# A minibinder interface with a Colletotrichum cyclin

The target was a cyclin from the Colletotrichum acutatum species complex.

Target sequence: MPDMSRFPDGIREMRPDIVRHLQVAHAMLGLLPETLFLSVNIVDRFCCEQSFCGEAYYKLIGCTALWIASKYIEAKGRVPSLKRLMQFIPEGYYRDERFFIRLEMDILTELK

Starting binder: NFEKLFEELKELVKEMPDKEIKELVNEAIAAVEMLNRRLKRRGMSPEEREKIVEKFAKRLIKAAKGKDRKGIKELLEELDKLFDKYLEKVQ

Structure prediction before any mutation:
């Protein structure tokens, strides 16, 4: 688990709500506990020491991280569709799955 | 200085009563942040990157103030095309 002192104040304030949101999505999707743990780890590593504008982007990162983690941990038939995952983030992102594919690429590139 | 522009956008979003416009503005903010991060990763100078990001941020502020749903969607489509074009040239 990353050191919380490394997070910008705005991210530190938002993190409990984002983790709670991921916990709800994880439970409703019926995913393995390892998937949730990995998704939180991905979010923390991508957001650590980097400021960004707002909660919407943070939630988008969270949804994308859960998708990445599910593809890594879950059996092929249990990986949720991106459309289903998008139901757990604010509307306004539902119209273009390509946005999440691009974000996924950026996350994987930066963390590897 | 695009950080001041993003702070202005956050204040505008807080005051928006229309959920759909609010979410469109938030999506556009996220898209501009993704562009900034991708341009930085590709080695673009801070000065050049700031000019590009500021251009989109200022345009978004204007559209948000005018509650211009169409203008925000057009901005998102322009960013979308830029991502597609940029990705193809990274090979």
């Amino acid at each position: 688990m990353p050191d919380m002192s490394r997070f910008p104040d705005g991210i530190r304030e938002m993190r409990p709500d984002i983790v709670r949101h991921l916990q709800v999505a994880h439970a409703m999707l019926g995913l393995l506990p390892e998937t949730l743990f990995l998704s939180v780890n991905i979010v923390d590593r991508f957001c650590c020491e980097q400021s960004f504008c707002g909660e919407a982007y943070y939630k988008l990162i969270g949804c994308t991280a859960l998708w990445i983690a599910s593809k890594y941990i879950e059996a092929k038939g249990r990986v949720p569709s991106l459309k289903r995952l998008m139901q757990f983030i604010p509307e306004g992102y539902y119209r273009d799955e390509r946005f999440f594919i691009r974000l996924e690429m950026d996350i994987l590139t930066e963390l590897k | 200085n695009f950080e001041k522009l993003f702070e202005e956008l956050k204040e505008l979003v807080k005051e928006m009563p229309d959920k759909e416009i609010k979410e469109l503005v938030n999506e556009a903010i996220a898209a501009v942040e993704m562009l900034n991060r991708r341009l930085k990763r590709r080695g673009m100078s801070p000065e050049e990157r700031e000019k590009i990001v500021e251009k989109f941020a200022k345009r978004l502020i204007k559209a948000a103030k005018g509650k211009d749903r169409k203008g925000i969607k057009e901005l998102l489509e322009e960013l979308d095309k830029l991502f597609d074009k940029y990705l193809e040239k990274v090979q």

All structures and effects below were computed by comparing predicted complexes, and none was measured.

## The middle of helix 2

The first mutant combined A30Y and R41I in binder helix 2. A30 had rested against target Y57, while R41 had formed salt bridges with target D106 and E110. Predicted binding was essentially unchanged, and the starting design remained the parent, the best design so far. In a shifted pose, Y30 reached target G54, Y57 and Y94, and I41 lay against target D106, T109 and E110. Added packing may have offset the lost salt bridges.

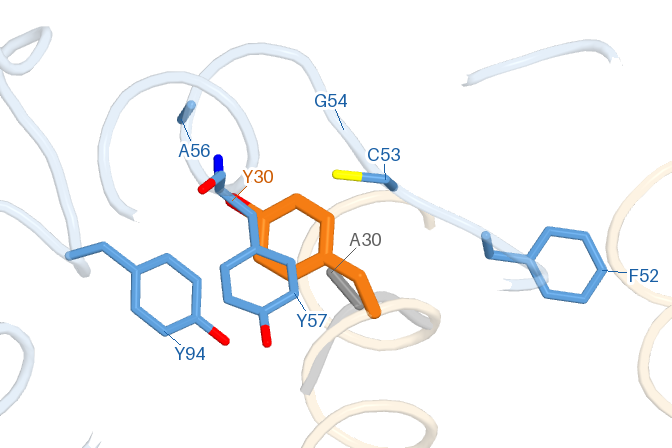
A30Y near target G54, Y57 and Y94, with the old side chain in gray, the new one in orange and target residues in blue. In every panel, a dashed line is a polar contact in that particular model; only those that persist from model to model count as bonds in the text.

R37Y replaced a helix 2 arginine that had hydrogen-bonded to target Q50 and the F46 backbone and paired with target E110. The swap was predicted to stabilize the complex greatly, and this mutant became the parent. Y37 packed against target F46 and D106 and hydrogen-bonded to E110 and the D106 backbone. A rigid ring with a polar tip probably suited this mixed aromatic and acidic site.

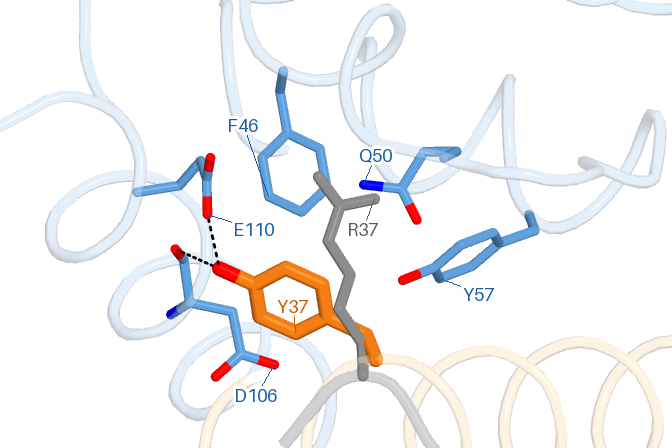
R37Y with target F46, Q50, D106 and E110.

A31S altered a helix 2 residue that only grazed target F99. The mutant scored level with the parent and was set aside. Serine made equally little contact, suggesting that its hydroxyl had little to offer there.

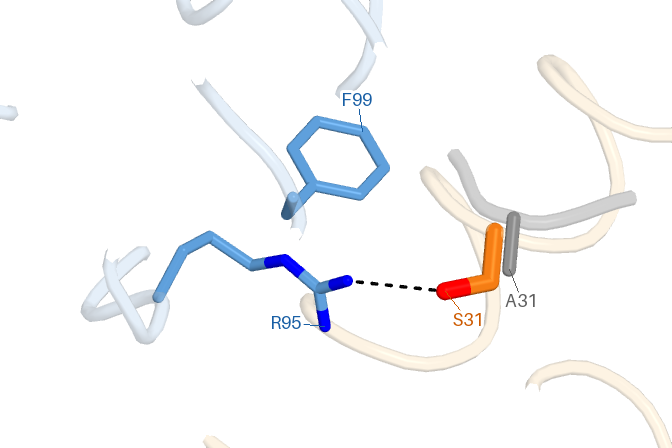
A31S with target R95 and F99.

## Helix 4 and the neighbouring helices

E88P fell near the end of binder helix 4, where the glutamate had no lasting target contact. Predicted binding was sharply reduced. P88 touched target M105 and T109, but binder D84 lost its salt bridge to target R102. Proline lacks a backbone NH and may have distorted the helix.

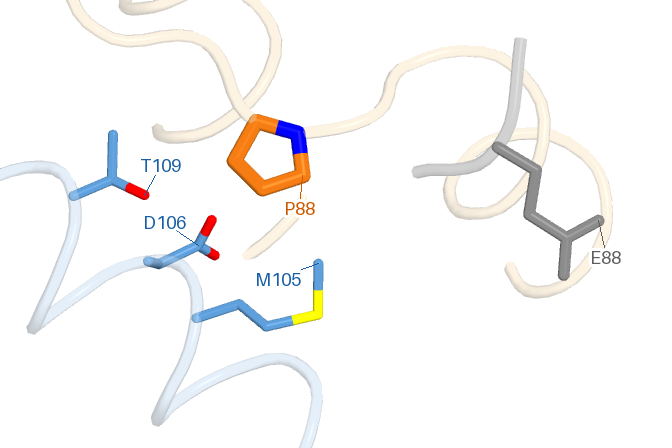
E88P with target M105, D106 and T109.

The next mutant paired F6Y in helix 1 with E27Q in helix 2. F6 had made no persistent contact, and E27 had lain against target Y94. Together the swaps were expected to enhance affinity, and both entered the parent. Y6 packed against target F52 and G54 and hydrogen-bonded to the target E55 backbone, while Q27 stayed on Y94. Drawing helix 1 into the interface was a plausible cause, although neither swap was tested alone.

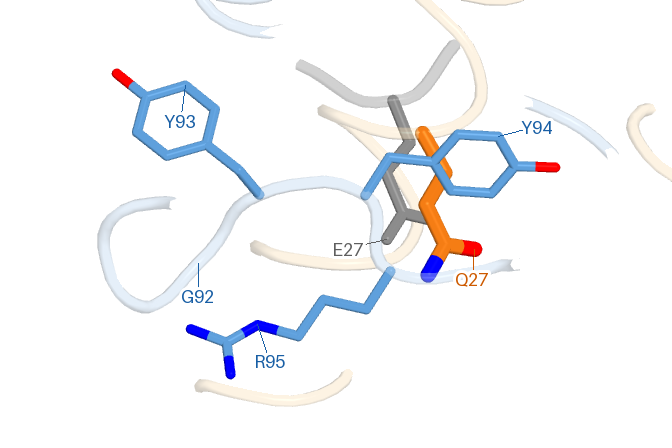
E27Q with target G92, Y93, Y94 and R95.

A30N came with D80S in helix 4. A30 now touched target F99, and D80 bridged target R98 and R102. The mutant scored far below the parent and yielded no reliable binding geometry. A polar amide in a hydrophobic site, the removal of the salt bridges, or both could have been responsible.

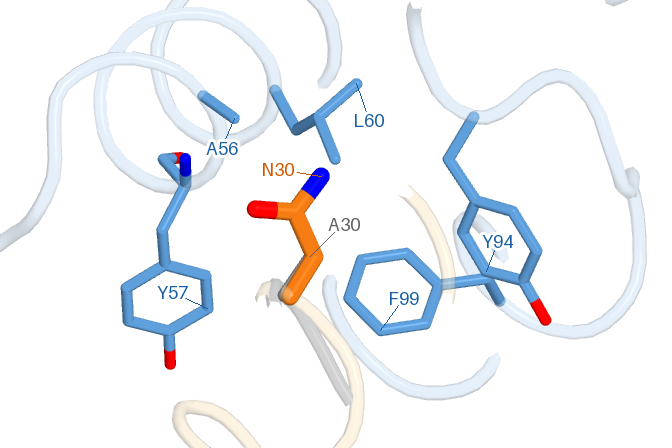
A30N, overlaid on the parent's pose, with target A56, Y57, L60 and F99.

F83Q replaced a helix 4 ring that had packed against target R102. It was predicted to destabilize the complex. Q83 only brushed target F99 and R102, and binder R38 also lost its packing on R102. A flat aromatic face probably supported the arginine better than a flexible amide could.

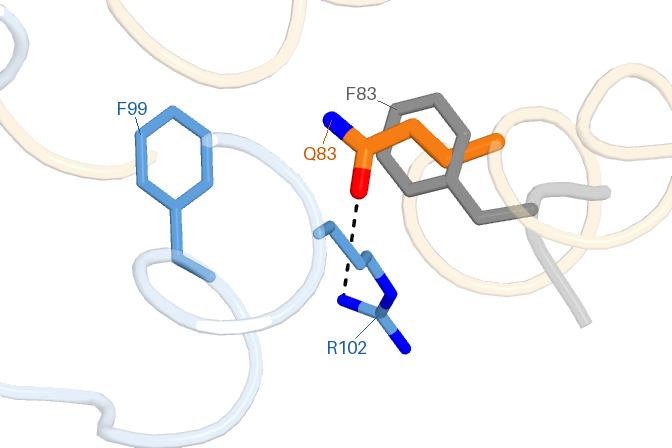
F83Q with target F99 and R102.

## Along helix 2 and across to binder F83

K19R and N26Q were made together in helix 2. K19 had paired with target E91, and N26 had touched target Y93 and hydrogen-bonded to the target G92 backbone. Predicted binding hardly moved, so the parent was retained. R19 held no regular contact, and Q26 kept only the packing on Y93. The lost polar bonds apparently contributed little.

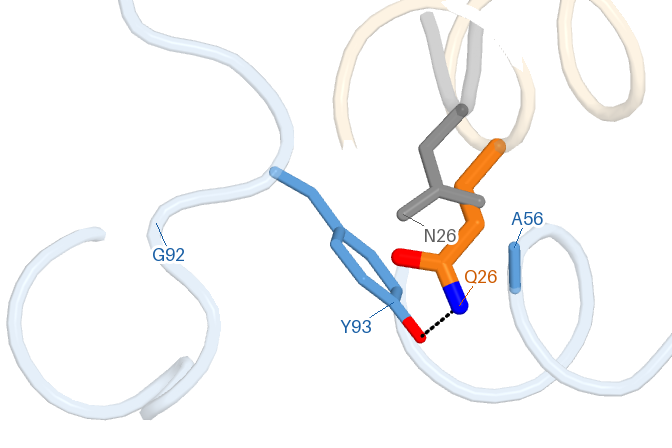
N26Q with target A56, G92 and Y93.

Another helix 2 mutant carried K19S and E33D. K19 had bridged to target E91, while E33 had packed on target F52 and Y57 and hydrogen-bonded to the target G54 backbone. Predicted binding was reduced. S19 was out of steady contact, D33 lacked the G54 bond, and binder F2, E3 and Y6 all left target F52. As the E91 bridge had already seemed dispensable, the shorter acid was the likelier cause.

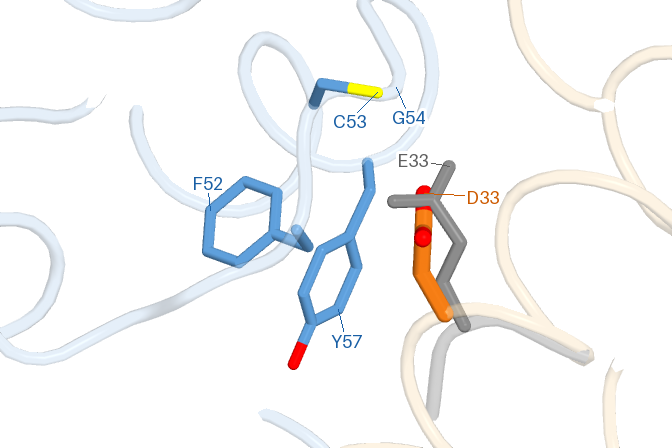
E33D with target F52, C53, G54 and Y57.

F83L placed an aliphatic side chain where the phenylalanine had met target R102. This mutant scored below the parent. L83 still touched R102, so hydrophobic contact alone seemed insufficient, perhaps because leucine cannot form a cation–π interaction.

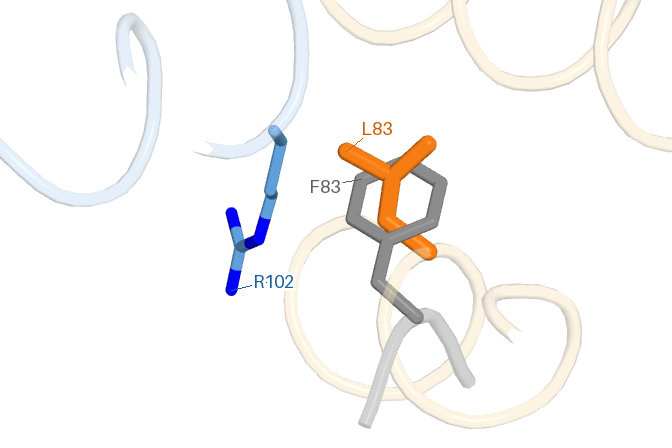
F83L with target R102.

Y37R restored the original arginine in place of the tyrosine that packed on target F46, D106 and E110. The reversal was expected to reduce affinity. R37 regained its bonds to target F46, Q50 and E110, but binder R38 lost its packing on target R102 and D106. Even with a salt bridge, arginine appeared to fit this site less well than the ring.

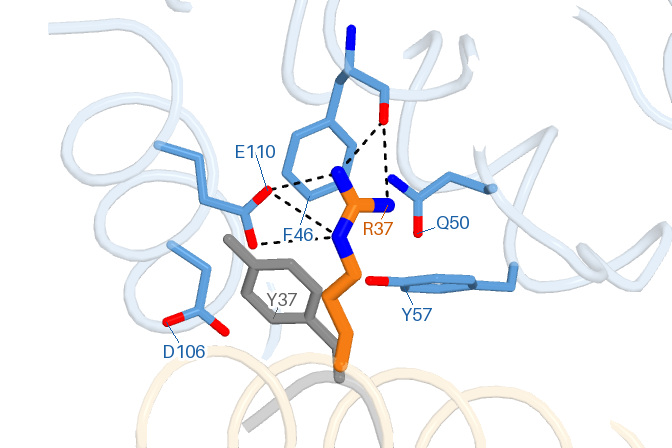
Y37R with target F46, Q50, D106 and E110.

E33D was then made alone, shortening the side chain that met target F52, G54 and Y57. The model predicted a less stable complex. D33 kept the G54 hydrogen bond and the Y57 contact but touched target C53 instead of F52. This change could thus account for the earlier double mutant's loss, possibly because glutamate's extra methylene allowed better packing.

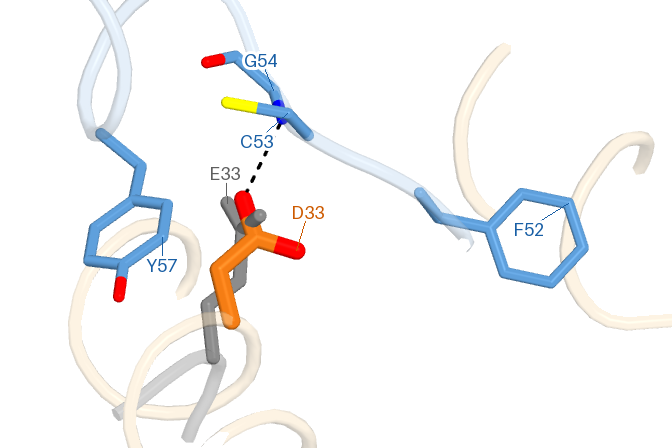
E33D with target F52, C53, G54 and Y57.

A30V enlarged the alanine facing target F99. Predicted binding was improved, and the mutant became the parent. V30 contacted target A56, Y57 and F99, while binder M34 regained target Y57 and binder Q27 hydrogen-bonded to the target Y94 backbone. Although binder R38 lost some contacts, valine probably filled the hydrophobic site without needing the shift seen in the tyrosine mutant.

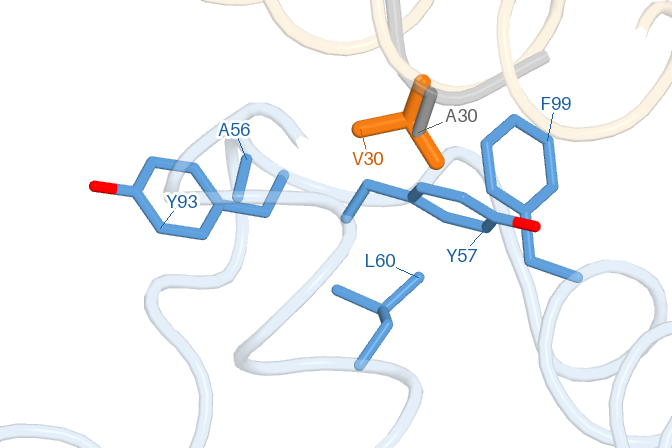
A30V with target A56, Y57, L60 and F99.

## Around target F52, R95 and R102

E3I changed a helix 1 glutamate lying against target F52. It scored below the parent. I3 still touched F52, but binder Q27 and L76 lost target R95, and Q27 lost its bond to the target Y94 backbone. The local contacts did not explain these distant changes.

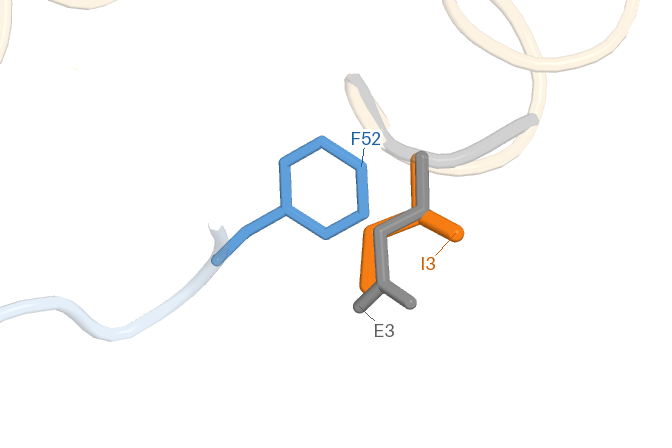
E3I with target F52.

E33K was combined with E77Y in helix 4. E33 had engaged target Y57 and the G54 backbone, and E77 had formed a salt bridge with target R95. The pair was predicted to destabilize the complex severely, and no dependable pose emerged. Either the charge reversal or the missing salt bridge might have been to blame.

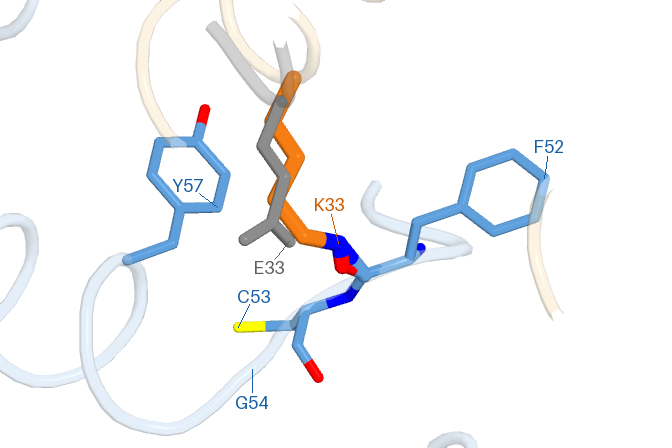
E33K with target F52, C53, G54 and Y57.

E3A and F83W changed binder residues that packed on target F52 and R102, respectively. Predicted binding was reduced, and neither swap was kept. Both new residues retained those partners, but binder Q27, L76 and E77 all lost target R95. The bulkier indole may have displaced helix 4, although R95 contacts had also been lost when position 3 alone was changed.

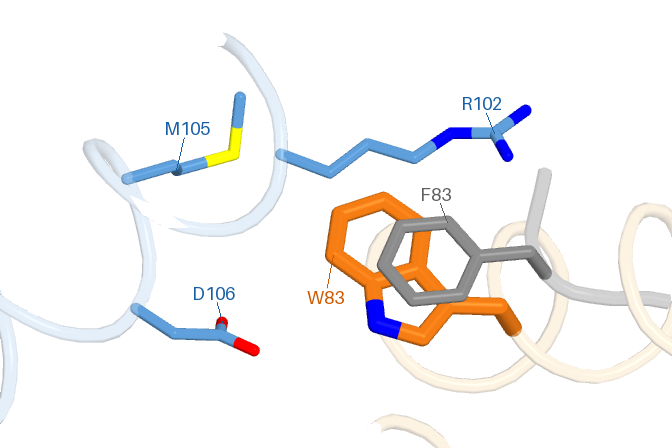
F83W with target R102, M105 and D106.

## The assembled interface

The best design carried F6Y, E27Q, A30V and R37Y. It scored far above the starting binder, and its interface was predicted with confidence.

Final binder: NFEKLYEELKELVKEMPDKEIKELVNQAIVAVEMLNYRLKRRGMSPEEREKIVEKFAKRLIKAAKGKDRKGIKELLEELDKLFDKYLEKVQ

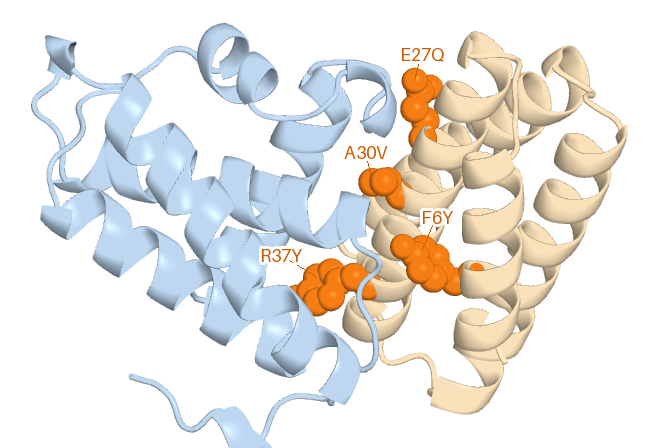
The final complex, with the target in pale blue, the binder in pale orange and side chains that differ from the start as orange spheres.

## What the target wants from a binder

The predictions favored a helix 2 with tyrosine at binder position 37, between target F46 and the acidic D106 and E110, and a compact hydrophobic residue at position 30, against target A56, Y57 and F99. Binder M34, never varied, extended this core to target L103. At binder position 33, glutamate was preferred to aspartate beside target G54 and Y57. Binder Y6 and Q27 were favored as a pair, meeting target F52 and Y94, respectively.

On helix 4, the models favored phenylalanine at position 83 against target R102, with the acids E77, D80 and D84 facing the target's basic R95, R98 and R102. Binder positions 19, 26 and 31 tolerated conservative swaps.

The predictions argued against proline at binder position 88, arginine at 37, glutamine or leucine at 83, and isoleucine in place of E3. A30N with D80S, E33K with E77Y, and E3A with F83W were also disfavored, though only as pairs.